Tuning a nanobody against a bacterial DUF433 protein

The surface this nanobody covered on its target, a bacterial DUF433 domain-containing protein, was a pair of short strands, the turn between them and an adjoining helical face. It mixed hydrophobic side chains with many acidic ones. Every structure and outcome here is a computed view of the interface, not a lab measurement.

Target: MPLPIQADLPPLCESQDGVVRIAGTRIPLERVVRAFCAGATPEQIAQDFDVLSLEVVYAVINYYLHHRQEVDAYLATADEEAAERKAISQERFDPTGVRARLLAKRDGA

Starting nanobody: QLQLVESGGGLVQAGGSMRLSCAASRNIDGYSMGWHRQAPGKQRELVAKILFHLTDYADSVKGRFTISRDNTKNTVYLQMNSLKVEDTAVYYCAARRPLSSRTYWGQGTQVTVSS

Backbone model:
């Protein structure tokens, strides 16, 4: 009898606010993906996020590597939304616009 | 500005199948896409949503409806099987960025299931 092979569901869910979180936690997918892309090992990520088991961290990273284009686009749209909110706030409290220009240069890299 | 146009609705007999399409006017990568429906005299309700390949369904349609997306065509689909009279509604496509309170809506397409 051949070994039954069944795909595990990714440990991810979309919250009502449109943010993808690791299932059973409040940790956004963004936190794990950005740490990984910045060079953190899965073991270091599991140490940094007590609530995440090593197996969950590997599962999240595996999902990202299989869906890189979509997840990268998701992260870009989240960055755009955050930048729009911050620019509105900075405009009200920075009449010269200096802070907004500095942030735009950093985000444009 | 993102515009959404639904198509594929119409009249179908109970037990039948129908596929709805939603064409977006621009790239929908990174958007949470969904289908909602509103029957006469009722509130609009979520039917299905998809982000990446993560899907979620209303209990009333689980196992009968399948949401999918084709980002190369900027299109989202709703395959509806084993249709029931209570599935009769106007079906709306919806799109949303993460953390945004703004939802983009299509104009809707009528689905009528006759017994």

Numbering runs sequentially along each chain, without an antibody scheme. Initially, the binder's CDR2 lay against target V20, Y63 and Y74, while CDR3 stretched from target D17 to the helical glutamates E80, E81 and E84. Each variant was made from the best design so far, which I call the baseline.

The first change was S100→W in CDR3, where the serine rested against target E81. The variant was predicted to underperform the baseline. Tryptophan still touched only E81, while neighbouring binder residues lost contacts, including the salt bridge from R97 to target E81. The bulky ring probably disturbed the loop without finding anything new to hold.

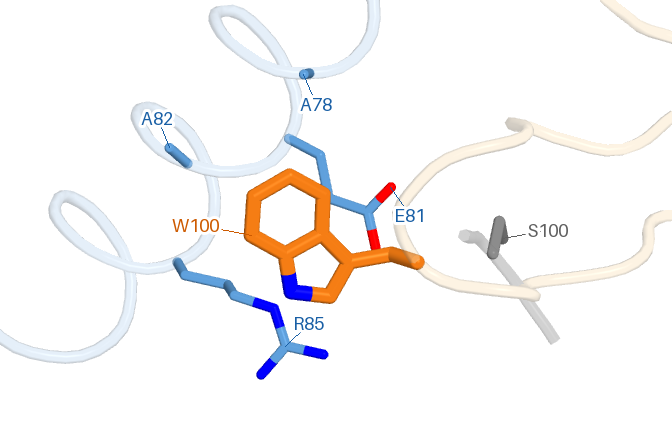
S100→W near target E81 and R85, with the old side chain gray, the new one orange and target residues blue. In every panel, a dashed line is a polar contact in that particular model; the text counts only contacts that most of the models share.

P98→R replaced a CDR3 proline that sat against target Y74, T77 and A78. Given this change, the model expected improved binding, and the variant became the baseline. Arginine formed a salt bridge with target E30 and hydrogen bonds to the backbone of Y74 and L75, which apparently outweighed the nearby positive charge of target R34. Binder D29 and S100 also gained hydrogen bonds, to target Q69 and E81 respectively.

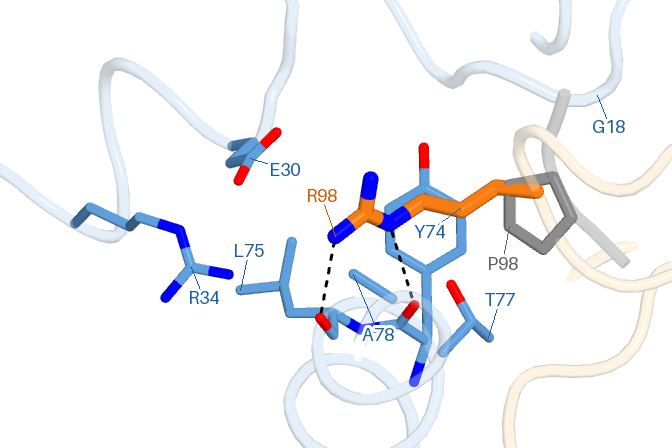
P98→R among target E30, R34, Y74 and L75.

R98→F exchanged that arginine, with its salt bridge and backbone bonds, for an aromatic ring. Predicted affinity was lower than the baseline's. Phenylalanine lay against target V19, E30, Y74, L75 and A78, but broad packing seemingly could not replace the arginine's polar interactions.

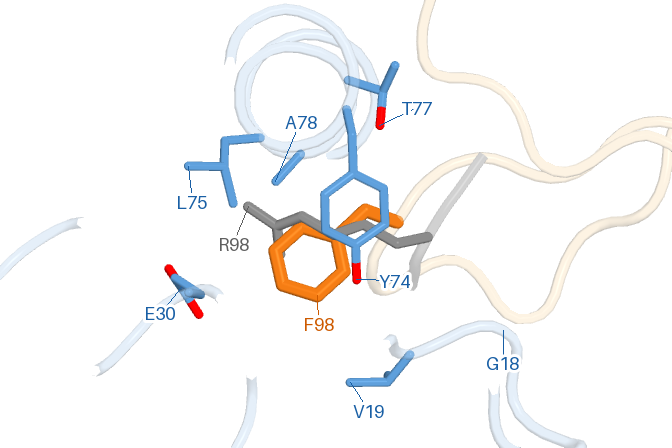
R98→F beside target V19, E30, Y74 and L75.

D29→T + L54→W + L99→D involved all three CDRs. Binder D29 had hydrogen-bonded to target Q69, and both leucines had touched target V19 or V20 on the strand. In the prediction, this set fell far short of the baseline. Threonine met target E70 and A73, and tryptophan spread over P10, L12 and V20. The new aspartate made a backbone bond with target D17 but also brought two negative charges together. That repulsion is a plausible cost, though no change was tested alone.

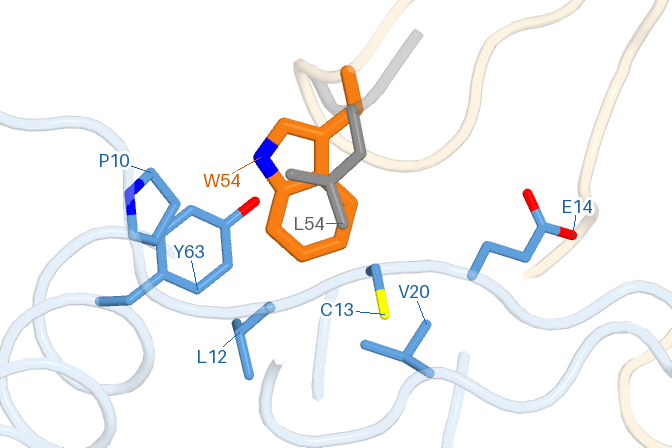
L54→W beside target P10, L12 and V20.

Next came F52→M + R97→N + L99→R. Binder F52 had nestled among target V20, L29, Y63, E70, V71 and Y74, R97 had paired with target E80, and L99 had touched V19. With these changes, the model expected greatly diminished binding. Methionine no longer reached target L29 or Y63, and asparagine kept a contact with T77 but no salt bridge. Binder R99 gained a bridge to target E30, perhaps too little to offset the losses.

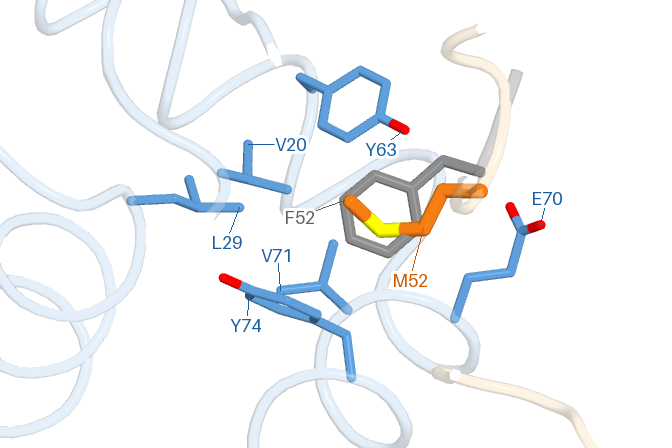
F52→M among target V20, L29, Y63 and Y74.

R96→Y altered a CDR3 arginine that hydrogen-bonded to the backbone of target Q16 and leaned on D17. Computed affinity came out below the baseline's. Tyrosine found no lasting contact, suggesting that this acidic turn suited arginine's reach and charge better.

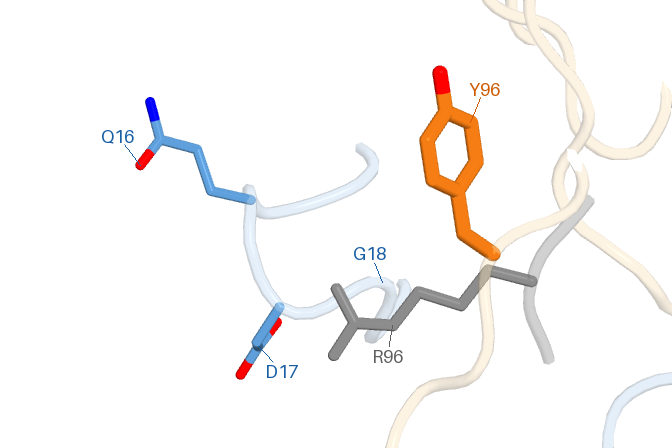
R96→Y at target Q16, D17 and G18.

L54→S put a small polar residue where a CDR2 leucine had touched target V20. This variant was predicted to trail the baseline by a wide margin. Serine made no consistent contact, so the likely cost was leaving a hydrophobic spot on the strands uncovered.

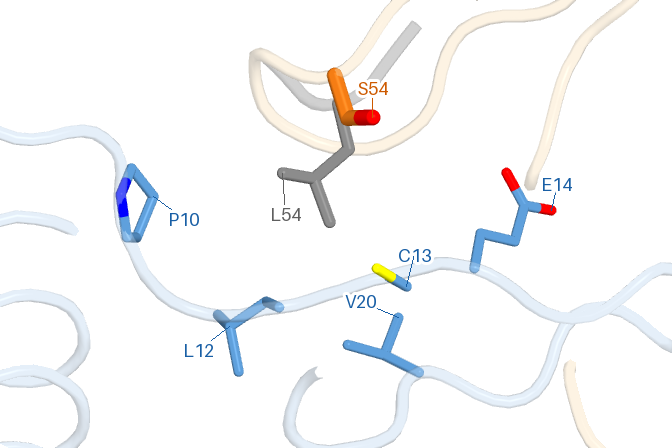
L54→S near target L12 and V20.

G30→E added a side chain in CDR1, where glycine had only grazed target E70, A73 and Y74. The model expected much weaker binding and could not place the nanobody reliably. Crowding or repulsion from target E70 would make sense, but there were no dependable contacts to check this against.

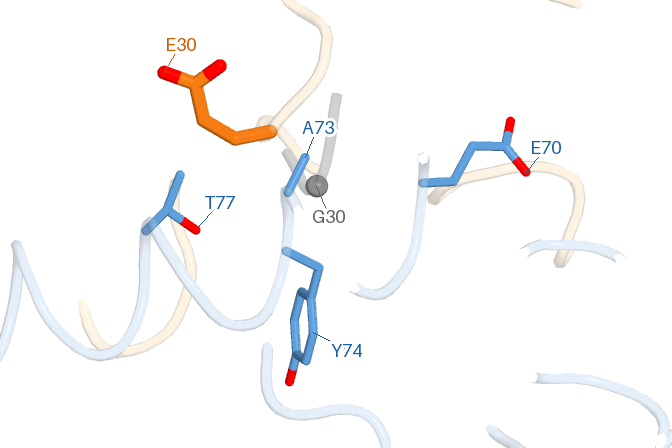
G30→E with target E70, A73 and Y74.

R98→S shortened the residue that reached target E30 and the backbone of Y74 and L75. Predicted affinity dropped relative to the baseline. Serine touched target Y74 and hydrogen-bonded to the backbone of G18, probably a poor exchange for the salt bridge and the bonds to the helix.

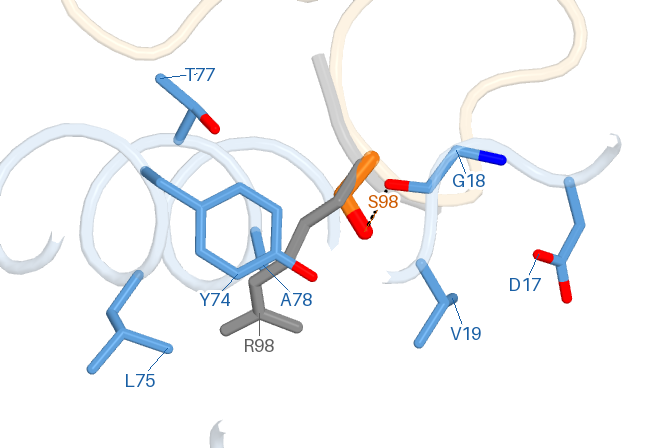
R98→S near target G18, Y74 and L75.

G30→Y + L54→V + S101→A changed the glycine skimming the target helix, the leucine on target V20 and a CDR3 serine with no regular partner. The combination underperformed the baseline in the model, and the nanobody docked differently. Tyrosine now lay against target V33, R34, C37 and L75, while valine only brushed Q44. Tyrosine may not have fitted the original arrangement, but its effect cannot be separated from the others.

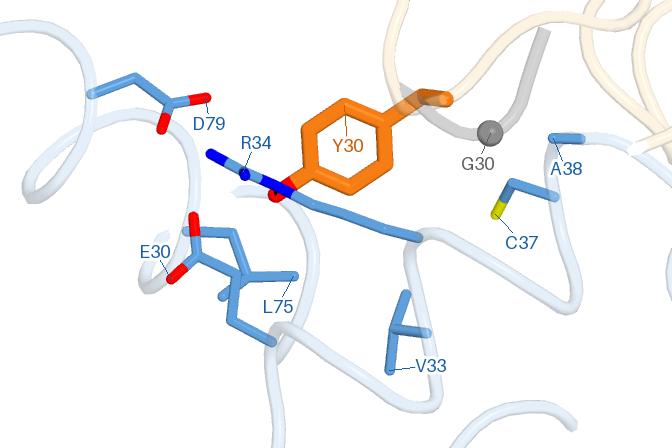
G30→Y near target V33, R34 and C37, with the old binder laid onto the new pose.

R26→Y replaced a CDR1 arginine in marginal contact with target E80. Binding was expected to be essentially unaltered, and the baseline was kept. Tyrosine made only a glancing contact with target R85, consistent with a position on the rim of the interface.

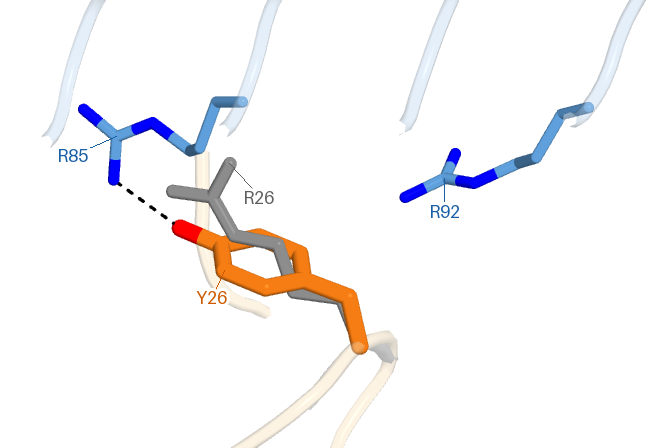
R26→Y with target R85 and R92, the old binder overlaid on the new pose.

In D29→G + F52→I + L54→V, the outgoing residues had supplied the bond to target Q69, the aromatic packing around Y63 and Y74, and a contact with V20. Modelled affinity was far below the baseline's, and no trustworthy binding arrangement emerged. Trimming two CDR2 hydrophobes together may have undermined their shared patch, though that is only a guess.

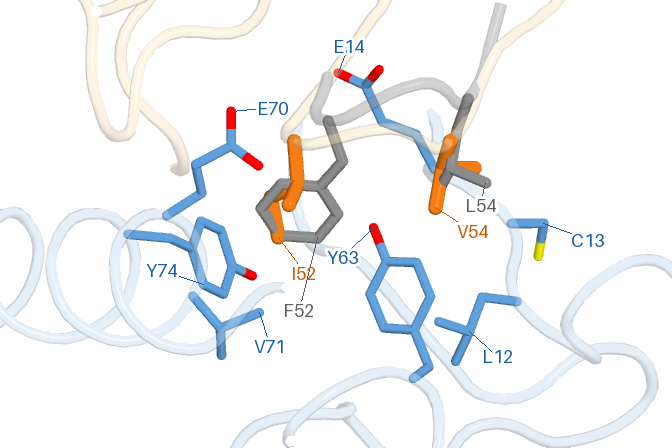
F52→I + L54→V with target L12, Y63, V71 and Y74.

G30→V + S100→A + R102→Y involved the glycine beside target A73, the serine hydrogen-bonded to target E81 and an arginine just reaching target E84. This set was predicted to do far worse than the baseline, with no reliable placement. Every variant replacing binder G30 had now fared poorly, hinting at a need for little bulk there, although only glutamate was tried alone.

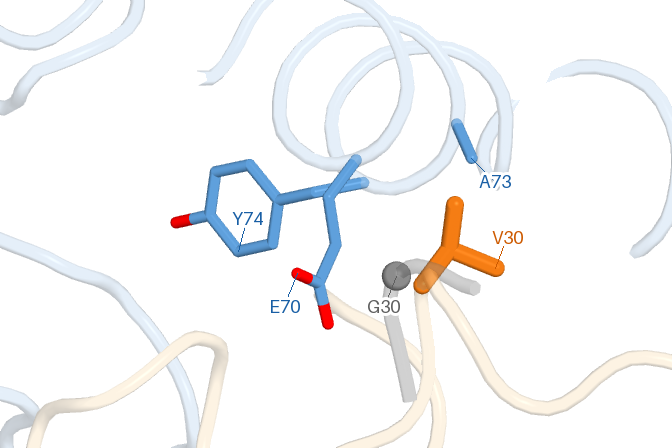
G30→V beside target E70, A73 and Y74, with the variant laid onto the earlier design's pose.

D29→I + F52→L + R98→P changed the aspartate that bonded to target Q69 close to acidic E70, the phenylalanine among target V20, Y63 and Y74, and the arginine paired with target E30. Given these changes, the model expected stronger binding, and all three were carried forward. Isoleucine settled against target E70 and A73, leucine kept contact with E70 and Y74, and proline returned to Y74, T77 and A78. Binder Y31 also picked up target T77. Trading a like-charge pairing for hydrophobic packing may have helped, but no variant isolated it. The contacts do not fully explain the gain, since arginine had earlier beaten proline.

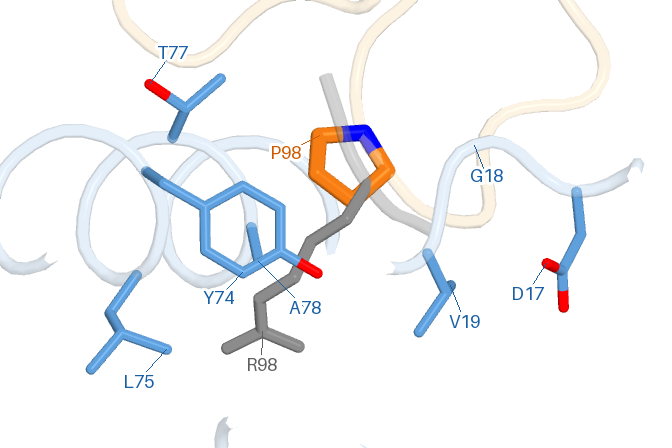
R98→P beside target Y74, T77 and A78.

L99→W enlarged a CDR3 residue that touched target V19 and shared a backbone hydrogen bond with D17. Predicted affinity was higher, making this the new baseline. Tryptophan kept both interactions, extended onto target P28 and E30, and hydrogen-bonded to E30. An indole offers a broad face and an NH donor, which likely suited this partly hydrophobic, partly acidic spot.

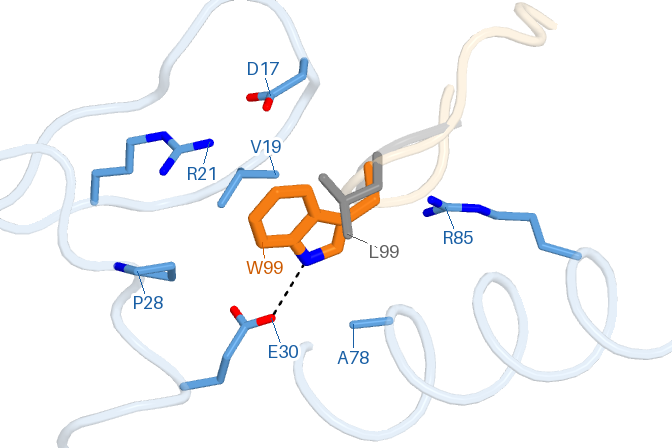
L99→W among target D17, V19, P28 and E30.

I29→D + P98→R + W99→G replaced the isoleucine on target E70 and A73, the proline on the helix and the tryptophan spanning target V19, P28 and E30. By prediction, it fell far behind the baseline. Arginine regained its salt bridge to target E30, but glycine kept only the backbone bond to D17, and aspartate touched only A73. The lost packing probably outweighed what arginine restored.

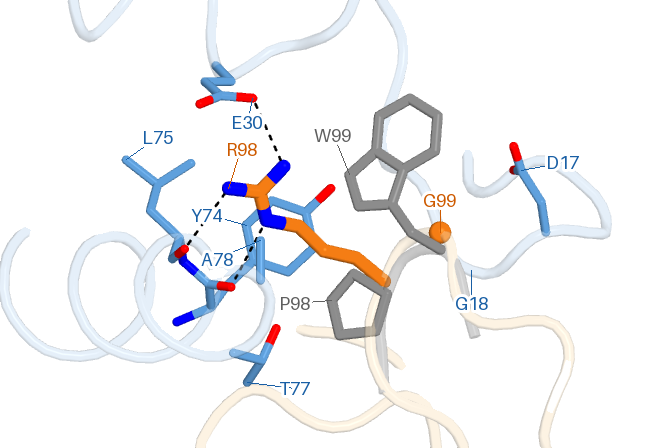
P98→R + W99→G near target D17, E30 and Y74.

I29→R + L51→T + R97→N changed that same isoleucine, a CDR2 leucine touching target E14, V20 and Y74, and the arginine then bridging target E81 and E84. The model expected sharply reduced binding and gave no dependable pose. Losing central hydrophobic packing and salt bridges together could explain this, but the individual effects are unknown.

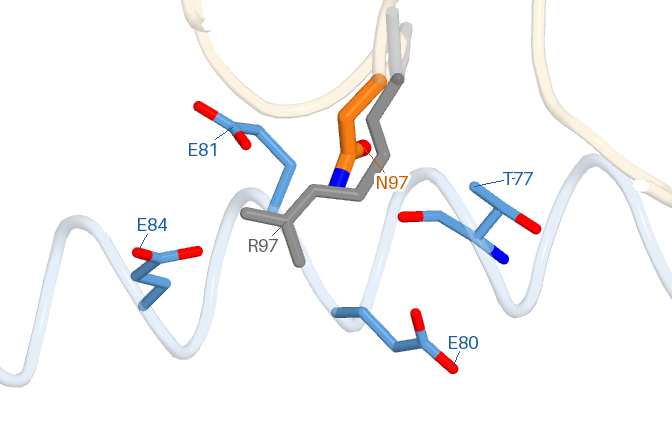
R97→N near target E80, E81 and E84, with the variant overlaid on the earlier design's pose.

The best design overall was D29→I + F52→L + L99→W relative to the start, with position 98 back at proline. It was predicted to bind far better than the starting nanobody, with a confidently modelled interface.

Final nanobody: QLQLVESGGGLVQAGGSMRLSCAASRNIIGYSMGWHRQAPGKQRELVAKILLHLTDYADSVKGRFTISRDNTKNTVYLQMNSLKVEDTAVYYCAARRPWSSRTYWGQGTQVTVSS

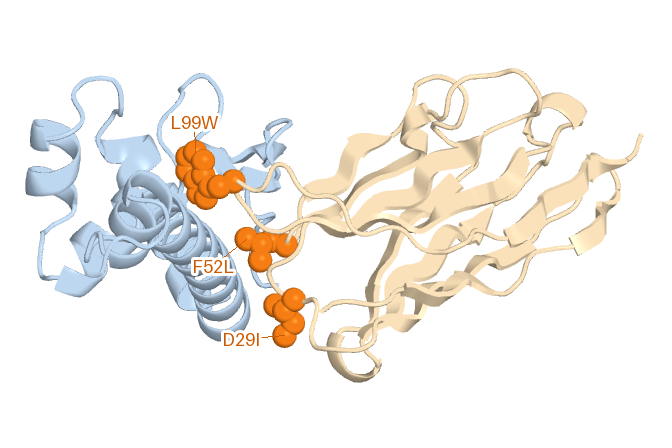
The whole final complex, with the target pale blue, the binder pale orange and side chains that differ from the start as orange spheres.

For this target, the predictions favor a hydrophobic centre with arginines facing the acidic edges. In CDR2, that means leucines at 51, 52 and 54 covering target V20, Y74 and their neighbours, with the clearest evidence at 54. Binder H53 on target Y63 and H67, and binder S32 and K49 on target E14, completed that side but were never varied. In CDR1, the favored design had isoleucine at 29 and glycine at 30 beside the helix.

In CDR3, the predictions favor arginine at 96 for the target's D17 turn, arginine at 97 for its helical glutamates, tryptophan at 99 reaching target E30, and a small serine at 100. Position 98 is less settled: arginine won the single-change comparisons, yet the best combination held proline. The predictions argue against a small polar residue at 54, tyrosine at 96, tryptophan at 100 and added bulk at 30. On the weaker evidence of combined changes, they also discourage aspartate or glycine at 99 and giving up the charge at 97.